The target was pyridoxamine 5'-phosphate oxidase from Actinomycetes.

Target sequence: MSSFVMTAEEREAFLSEVHIGVLAVEREGRAPLAVPVWYDYEPGGELLIWMDGGSVKDKAIKKAGRLSLVAQSETLPYKYVTAEGPVIANDAPPTREQALKIAQRYLPGDEGTKYVDGALSDNSVLVRVRPEKWLSNDQGKA

Starting minibinder sequence: SERARIRRLVRKAGKYLAKYGKKGRKQYKFLKSLKNATYMTVVVLIIDFFDSKGDEEAIDEILD

Predicted starting complex, target first:
Amino acid sequence: MSSFVMTAEEREAFLSEVHIGVLAVEREGRAPLAVPVWYDYEPGGELLIWMDGGSVKDKAIKKAGRLSLVAQSETLPYKYVTAEGPVIANDAPPTREQALKIAQRYLPGDEGTKYVDGALSDNSVLVRVRPEKWLSNDQGKA
Amino acid sequence: SERARIRRLVRKAGKYLAKYGKKGRKQYKFLKSLKNATYMTVVVLIIDFFDSKGDEEAIDEILD
Repeated sequence: MSSFVMTAEEREAFLSEVHIGVLAVEREGRAPLAVPVWYDYEPGGELLIWMDGGSVKDKAIKKAGRLSLVAQSETLPYKYVTAEGPVIANDAPPTREQALKIAQRYLPGDEGTKYVDGALSDNSVLVRVRPEKWLSNDQGKA
Repeated sequence: SERARIRRLVRKAGKYLAKYGKKGRKQYKFLKSLKNATYMTVVVLIIDFFDSKGDEEAIDEILD
């Protein structure tokens, strides 16, 4: 039977494309935190999210120890990929090179460099996640 | 247009950035300077700034 479910290669490739990710983090006593984020991902690798230490999302992630991220196509064919897994590191800032790589996916060139120069600090946190569970759908596979 | 939507969003954010002094003015100036960002990229930048301040009310007001 045909399936819209992506192969491992397909879902990793899709997540590696430039998309605004939606972060989801469980919380006690209220709905999960759900916010759009920048991220970076390479096939076979970790999901990387740069944020300020002590931020609402940093605190929620530290308490939960795990998260989900969904990326989706906003044009035909409609697709989405969700990756979820444990946080394996979140106690150190990114290097400048790592921060540039993330930022320049969304702000190419000098705009990304300007953002990094203004925002990267010793208080920055690089959240690293091992993807362990996946959901996917590619309407183009029909 | 997407540029017009971005300008309105940045102007609205500016009202809430004003309470953060020099850091808020820096962020406002940066947002105004952007020529190649998508609407959602600007949304993420706004969320990140106010999330770092614990100011969820500003996020709600700006993005409402």

All structures and outcomes were computed rather than measured, with each effect judged by comparing predicted interfaces.

The first mutant changed D to E at position 51, in the binder's third helix. Put simply, the edit was predicted to make the binder stick less tightly. D51 had hydrogen-bonded to target S55 and the backbone of V56 and K57, and formed a salt bridge with K57. Glutamate kept the salt bridge and still reached that backbone, but lost S55 and a backbone-to-backbone bond with V56, while binder M40 left target P36. The extra methylene probably upset a close polar fit. The starting design remained the incumbent, the best design so far.

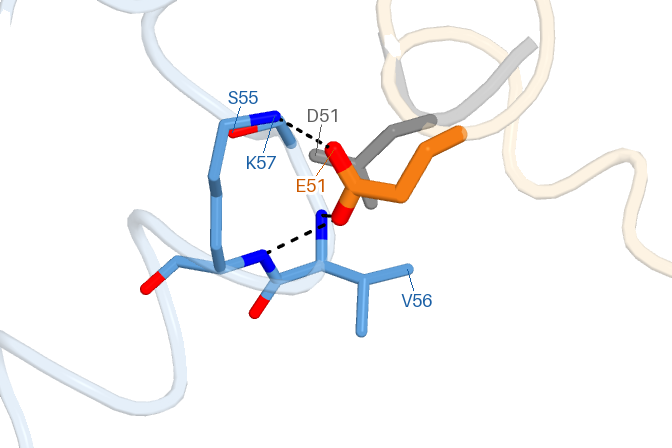
D to E at position 51, with the old side chain in gray, the new one in orange, and target S55, V56 and K57 in blue. In every panel, a dashed line is a polar contact in that particular model; only those that persist from model to model count as bonds in the text.

In this model, T to Y at position 41, also in the third helix, appeared to leave the binder worse at binding. Threonine had rested against target W38 and L107, whereas tyrosine lay against I20 and Y106. Binder N36 gained packing with target E111, but this apparently did not make up for the contacts that the large ring gave up.

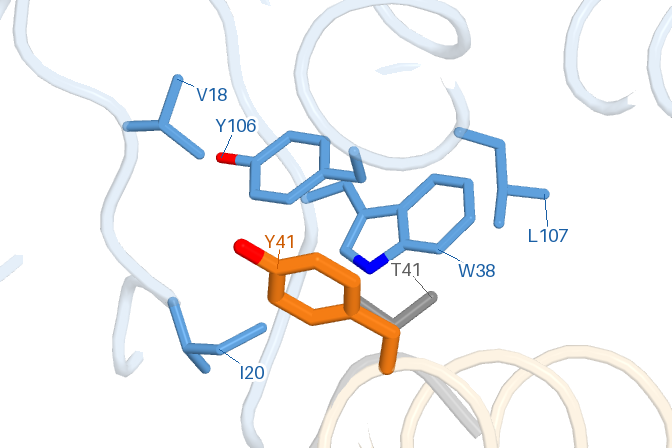
T to Y at position 41, with target V18, I20, W38, Y106 and L107.

Our model suggested that S to I at position 52, late in the third helix, hindered recognition of the target. Both side chains touched target D52, but with isoleucine the neighboring binder D51 lost its backbone-to-backbone bond to target V56. A bulky, branched residue may have kept this end of the helix from seating closely.

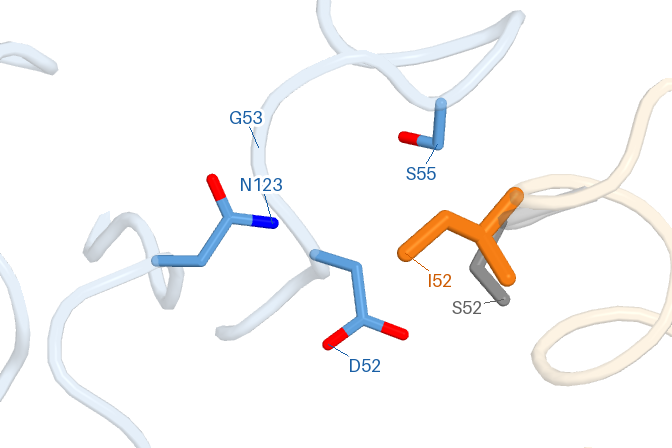
S to I at position 52, with target D52, G53, S55 and N123.

Changing V to D at position 44, in the middle of the third helix, was predicted to make the binder stick far less tightly. Valine had nestled among target I20, P36, V37 and W38. The mutant could not be placed reliably on the target, so its contacts were unknown. A likely cause was the cost of stripping water from a carboxylate to bury it in a hydrophobic patch.

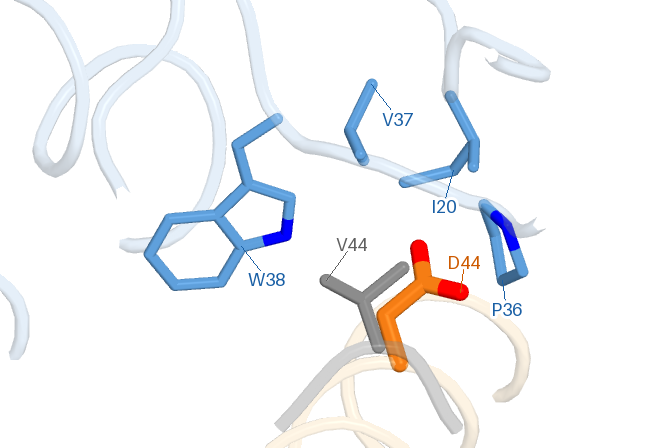
V to D at position 44, with target I20, P36, V37 and W38.

In this model, G to H at position 54, in the loop after the third helix, appeared to leave the binder better at binding. Glycine had only grazed target V56. Histidine hydrogen-bonded to the backbone of the target's own G54 and lay against S55, V56 and K59, plausibly using surface that glycine could not reach. Elsewhere, binder N36 and T41 gained packing with target E111 and Y106, respectively, while binder D51 lost its packing with target S55. This mutant became the incumbent.

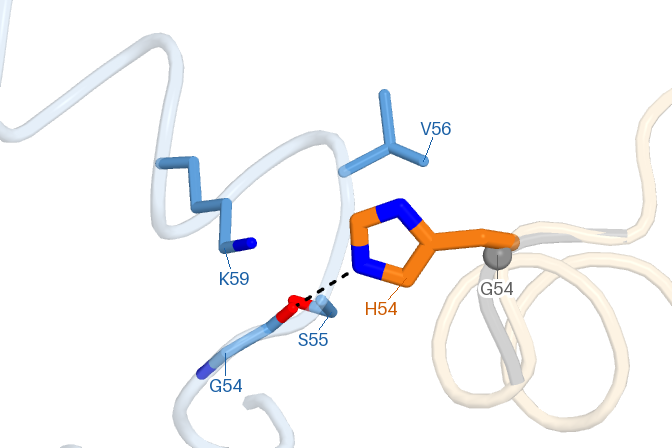
G to H at position 54, with target G54, S55, V56 and K59.

Our model suggested that L to K at position 45, in the third helix, greatly hindered recognition. Lysine kept leucine's contacts with target W38 and Y115 and even added a hydrogen bond to Y115. However, binder F30, N36 and T41 lost packing with target K114, E111 and Y106, respectively. The new bond probably could not repay the cost of placing a charge against these aromatic rings and loosening the surrounding fit.

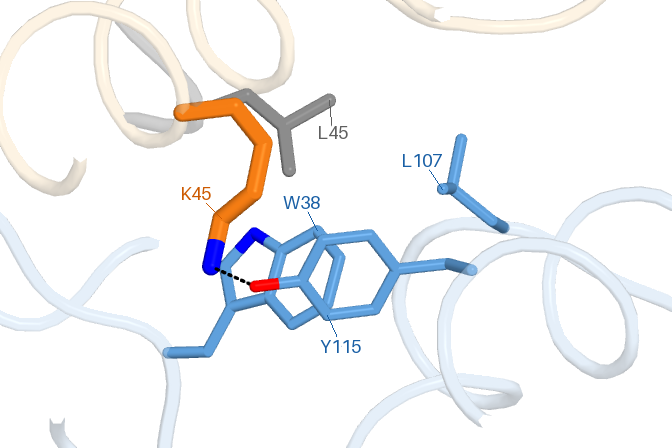
L to K at position 45, with target W38, L107 and Y115.

With S to A at position 52, the binder was predicted to stick much as before. In the incumbent, serine now hydrogen-bonded to target D52 as well as touching it. Alanine kept only the packing, while binder E56 lost a salt bridge to target R30 and binder N36 lost packing with target E111. These interactions seemed dispensable, but with no gain the edit was not kept.

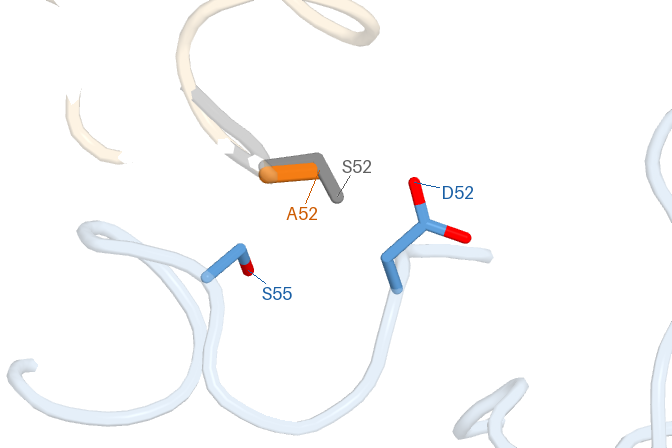
S to A at position 52, with target D52 and S55.

In this model, T to D at position 41 appeared to improve binding. Threonine had touched target W38, Y106 and L107. Aspartate kept only W38 but formed a hydrogen bond with it, and binder N36 lost its packing with target E111. The indole NH of tryptophan is a good donor to a carboxylate, so this bond may have outweighed the lost packing. The mutant, carrying both D41 and H54, became the incumbent.

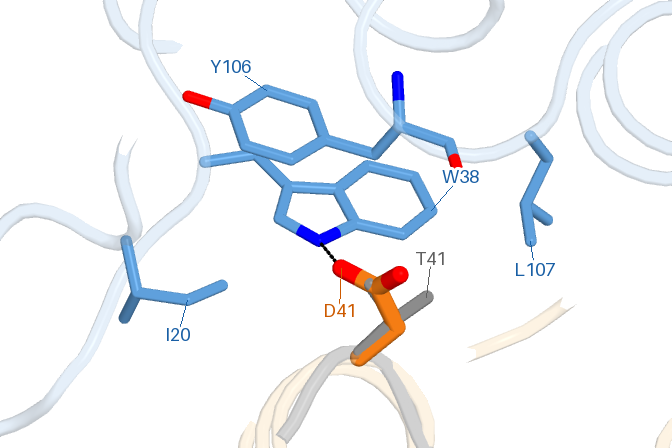
T to D at position 41, with target I20, W38, Y106 and L107.

Our model suggested that E to K at position 57, in the binder's fourth helix, did not appreciably affect recognition. Neither residue made lasting contact with the target, which probably explained why even a charge reversal was tolerated. The incumbent stood.

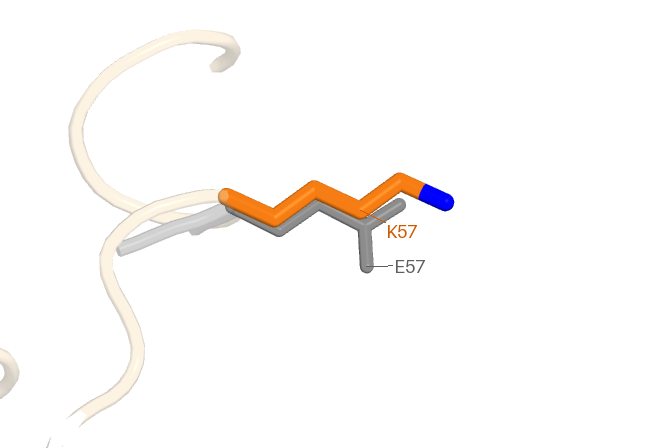
E to K at position 57, with no target residue near enough to be drawn.

Put simply, K to R at position 35 was expected to leave the binder sticking about as tightly as before. This residue, in the loop between the second and third helices, hydrogen-bonded to target E111 through its backbone. Arginine offered the same backbone and made the same bond, and lysine was retained.

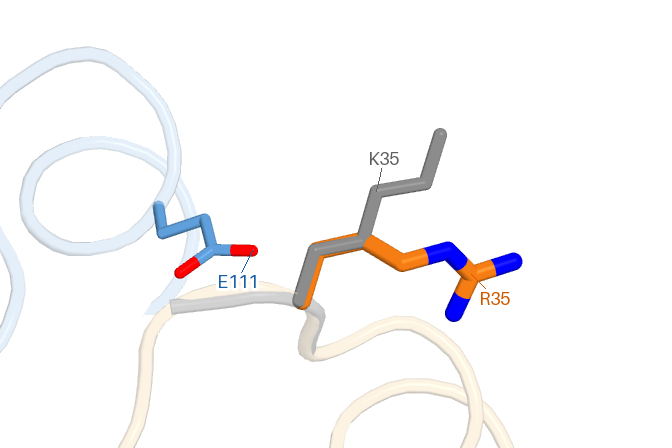
K to R at position 35, with target E111.

In this model, E to D at position 61 appeared to leave the binder no better or worse at binding. The edit shortened an acidic side chain in the fourth helix, and neither version engaged the target consistently. It was not carried forward.

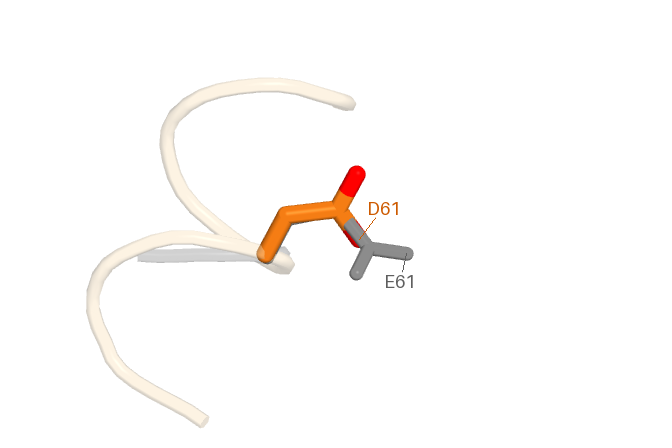
E to D at position 61, with no target residue close enough to show.

Our model suggested that V to M at position 44 hindered recognition. Methionine preserved valine's contacts with target P36, V37 and W38 but lost I20, and binder M40 came away from both target I20 and P36. Hydrophobic character alone therefore seemed insufficient. The compact valine probably fitted the patch while leaving room for M40, one helical turn away.

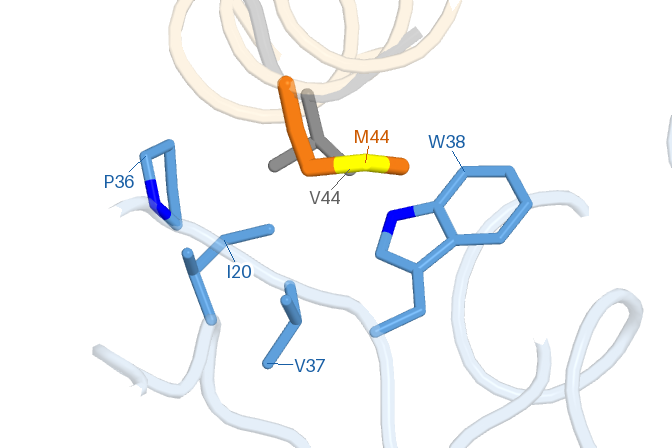
V to M at position 44, with target I20, P36, V37 and W38.

The edit of S to H at position 52 was predicted to loosen the binder's hold. Histidine still touched target D52 but lacked serine's hydrogen bond to it. Alanine had lost that bond without penalty, whereas isoleucine had also fared worse, so excess bulk was the likelier explanation.

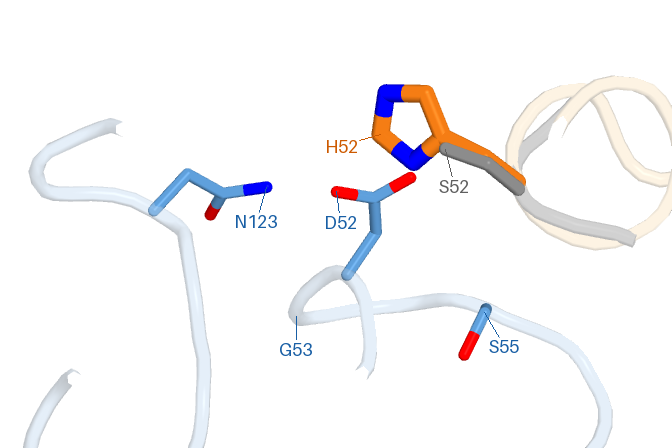
S to H at position 52, with target D52, G53, S55 and N123.

In this model, S to F at position 33, in the second helix, appeared to leave binding about the same. Serine had only brushed target E111, while phenylalanine lay against both E111 and K114. These flexible, charged side chains may have offered the ring little useful hydrophobic surface. The incumbent kept its serine.

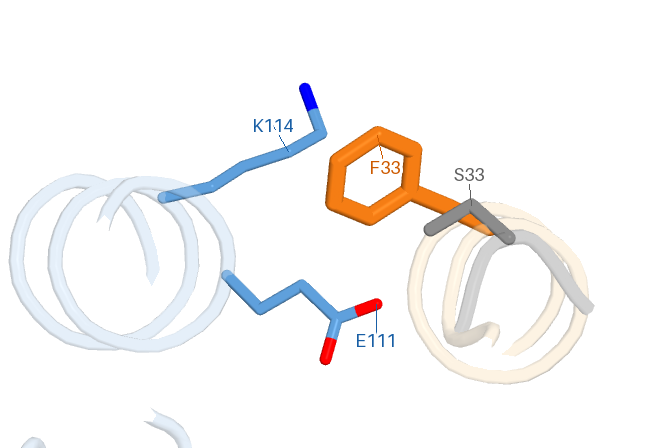
S to F at position 33, with target E111 and K114.

Our model suggested that L to Q at position 34, in the loop after the second helix, hindered recognition. Leucine had rested against target L107 and E111, and glutamine kept only E111. A polar amide was presumably a poor substitute in the hydrophobic contact between the two leucines.

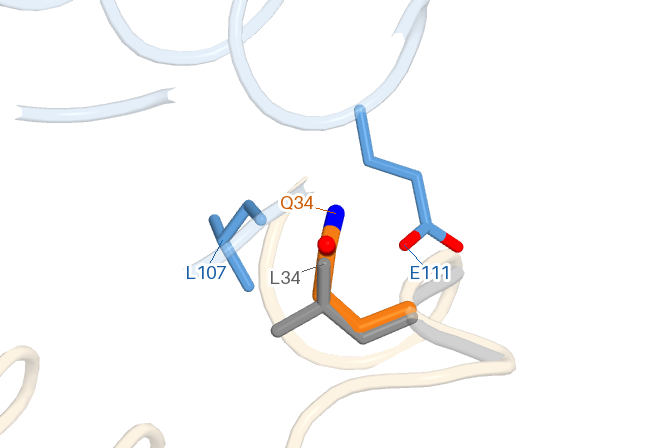
L to Q at position 34, with target L107 and E111.

Put simply, D to S at position 48, in the third helix, left the predicted grip on the target much as it was. Aspartate had formed a salt bridge with target K57, whereas serine scarcely reached K57 and Y115. The bridge may have mattered little because binder D51 also paired with that lysine. The edit was not adopted.

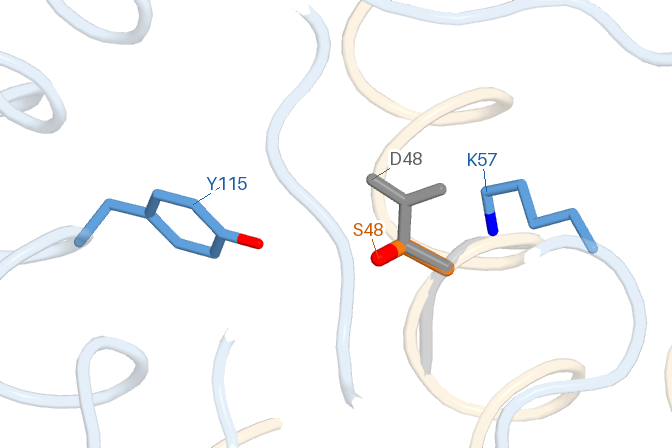
D to S at position 48, with target K57 and Y115.

In this model, K to E at position 35 appeared to make binding neither better nor worse. The backbone hydrogen bond to target E111 survived, although both residues were now acidic. Together with the arginine mutant, this suggested that side-chain charge counted for little here. The incumbent was unchanged.

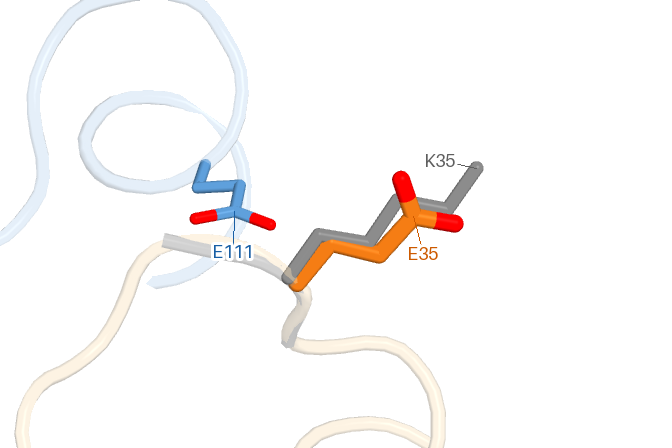
K to E at position 35, with target E111.

Our model suggested that L to H at position 34 severely hindered recognition. Histidine touched target L107 and E111 just as leucine had, and binder N36 gained packing with E111, so the contacts did not explain the large loss. Taken with the glutamine mutant, the result hinted that this site preferred an aliphatic side chain to a polar one.

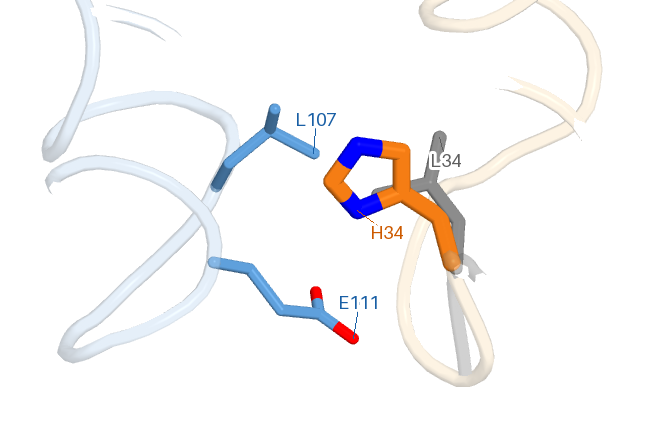
L to H at position 34, with target L107 and E111.

The best design overall carried two edits, G to H at position 54 and T to D at position 41. It was predicted to bind far better than the starting design, and its interface was modelled with confidence.

Final sequence: SERARIRRLVRKAGKYLAKYGKKGRKQYKFLKSLKNATYMDVVVLIIDFFDSKHDEEAIDEILD

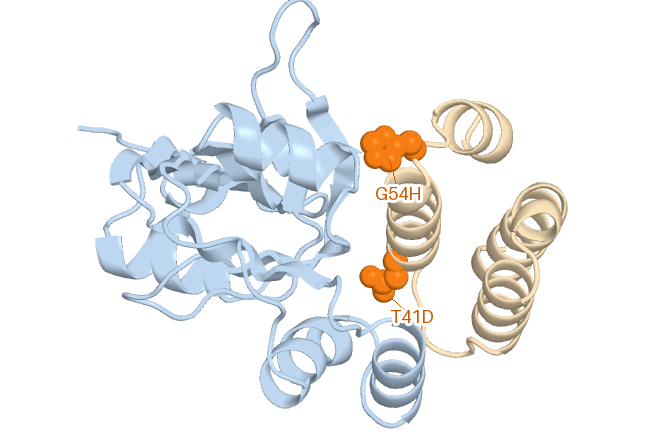
The whole final complex, with the target in pale blue, the binder in pale orange, and the changed side chains, D41 and H54, as orange spheres.

Against this target, the predictions favored a well-fitted hydrophobic center. That meant a compact valine at binder position 44 for target I20, P36, V37 and W38, leucine at 45 for target W38 and Y115, and leucine at 34 for target L107. Binder F30, M40 and I47 added nonpolar contacts, although no mutant tested them directly.

Around that center, the predictions favored well-placed polar groups: aspartate at binder position 41 to hydrogen-bond with target W38, aspartate at 51 to engage target V56 and K57, and histidine at 54 to reach the backbone of target G54. Position 52 did best with a small residue, serine or alanine. Binder positions 33, 35, 48, 57 and 61 tolerated the substitutions tried.

The edits to avoid, according to the predictions, were those that put charged or polar residues at binder positions 34, 44 or 45, lengthened the side chain at 44 or 51, or added a large side chain at 41 or 52.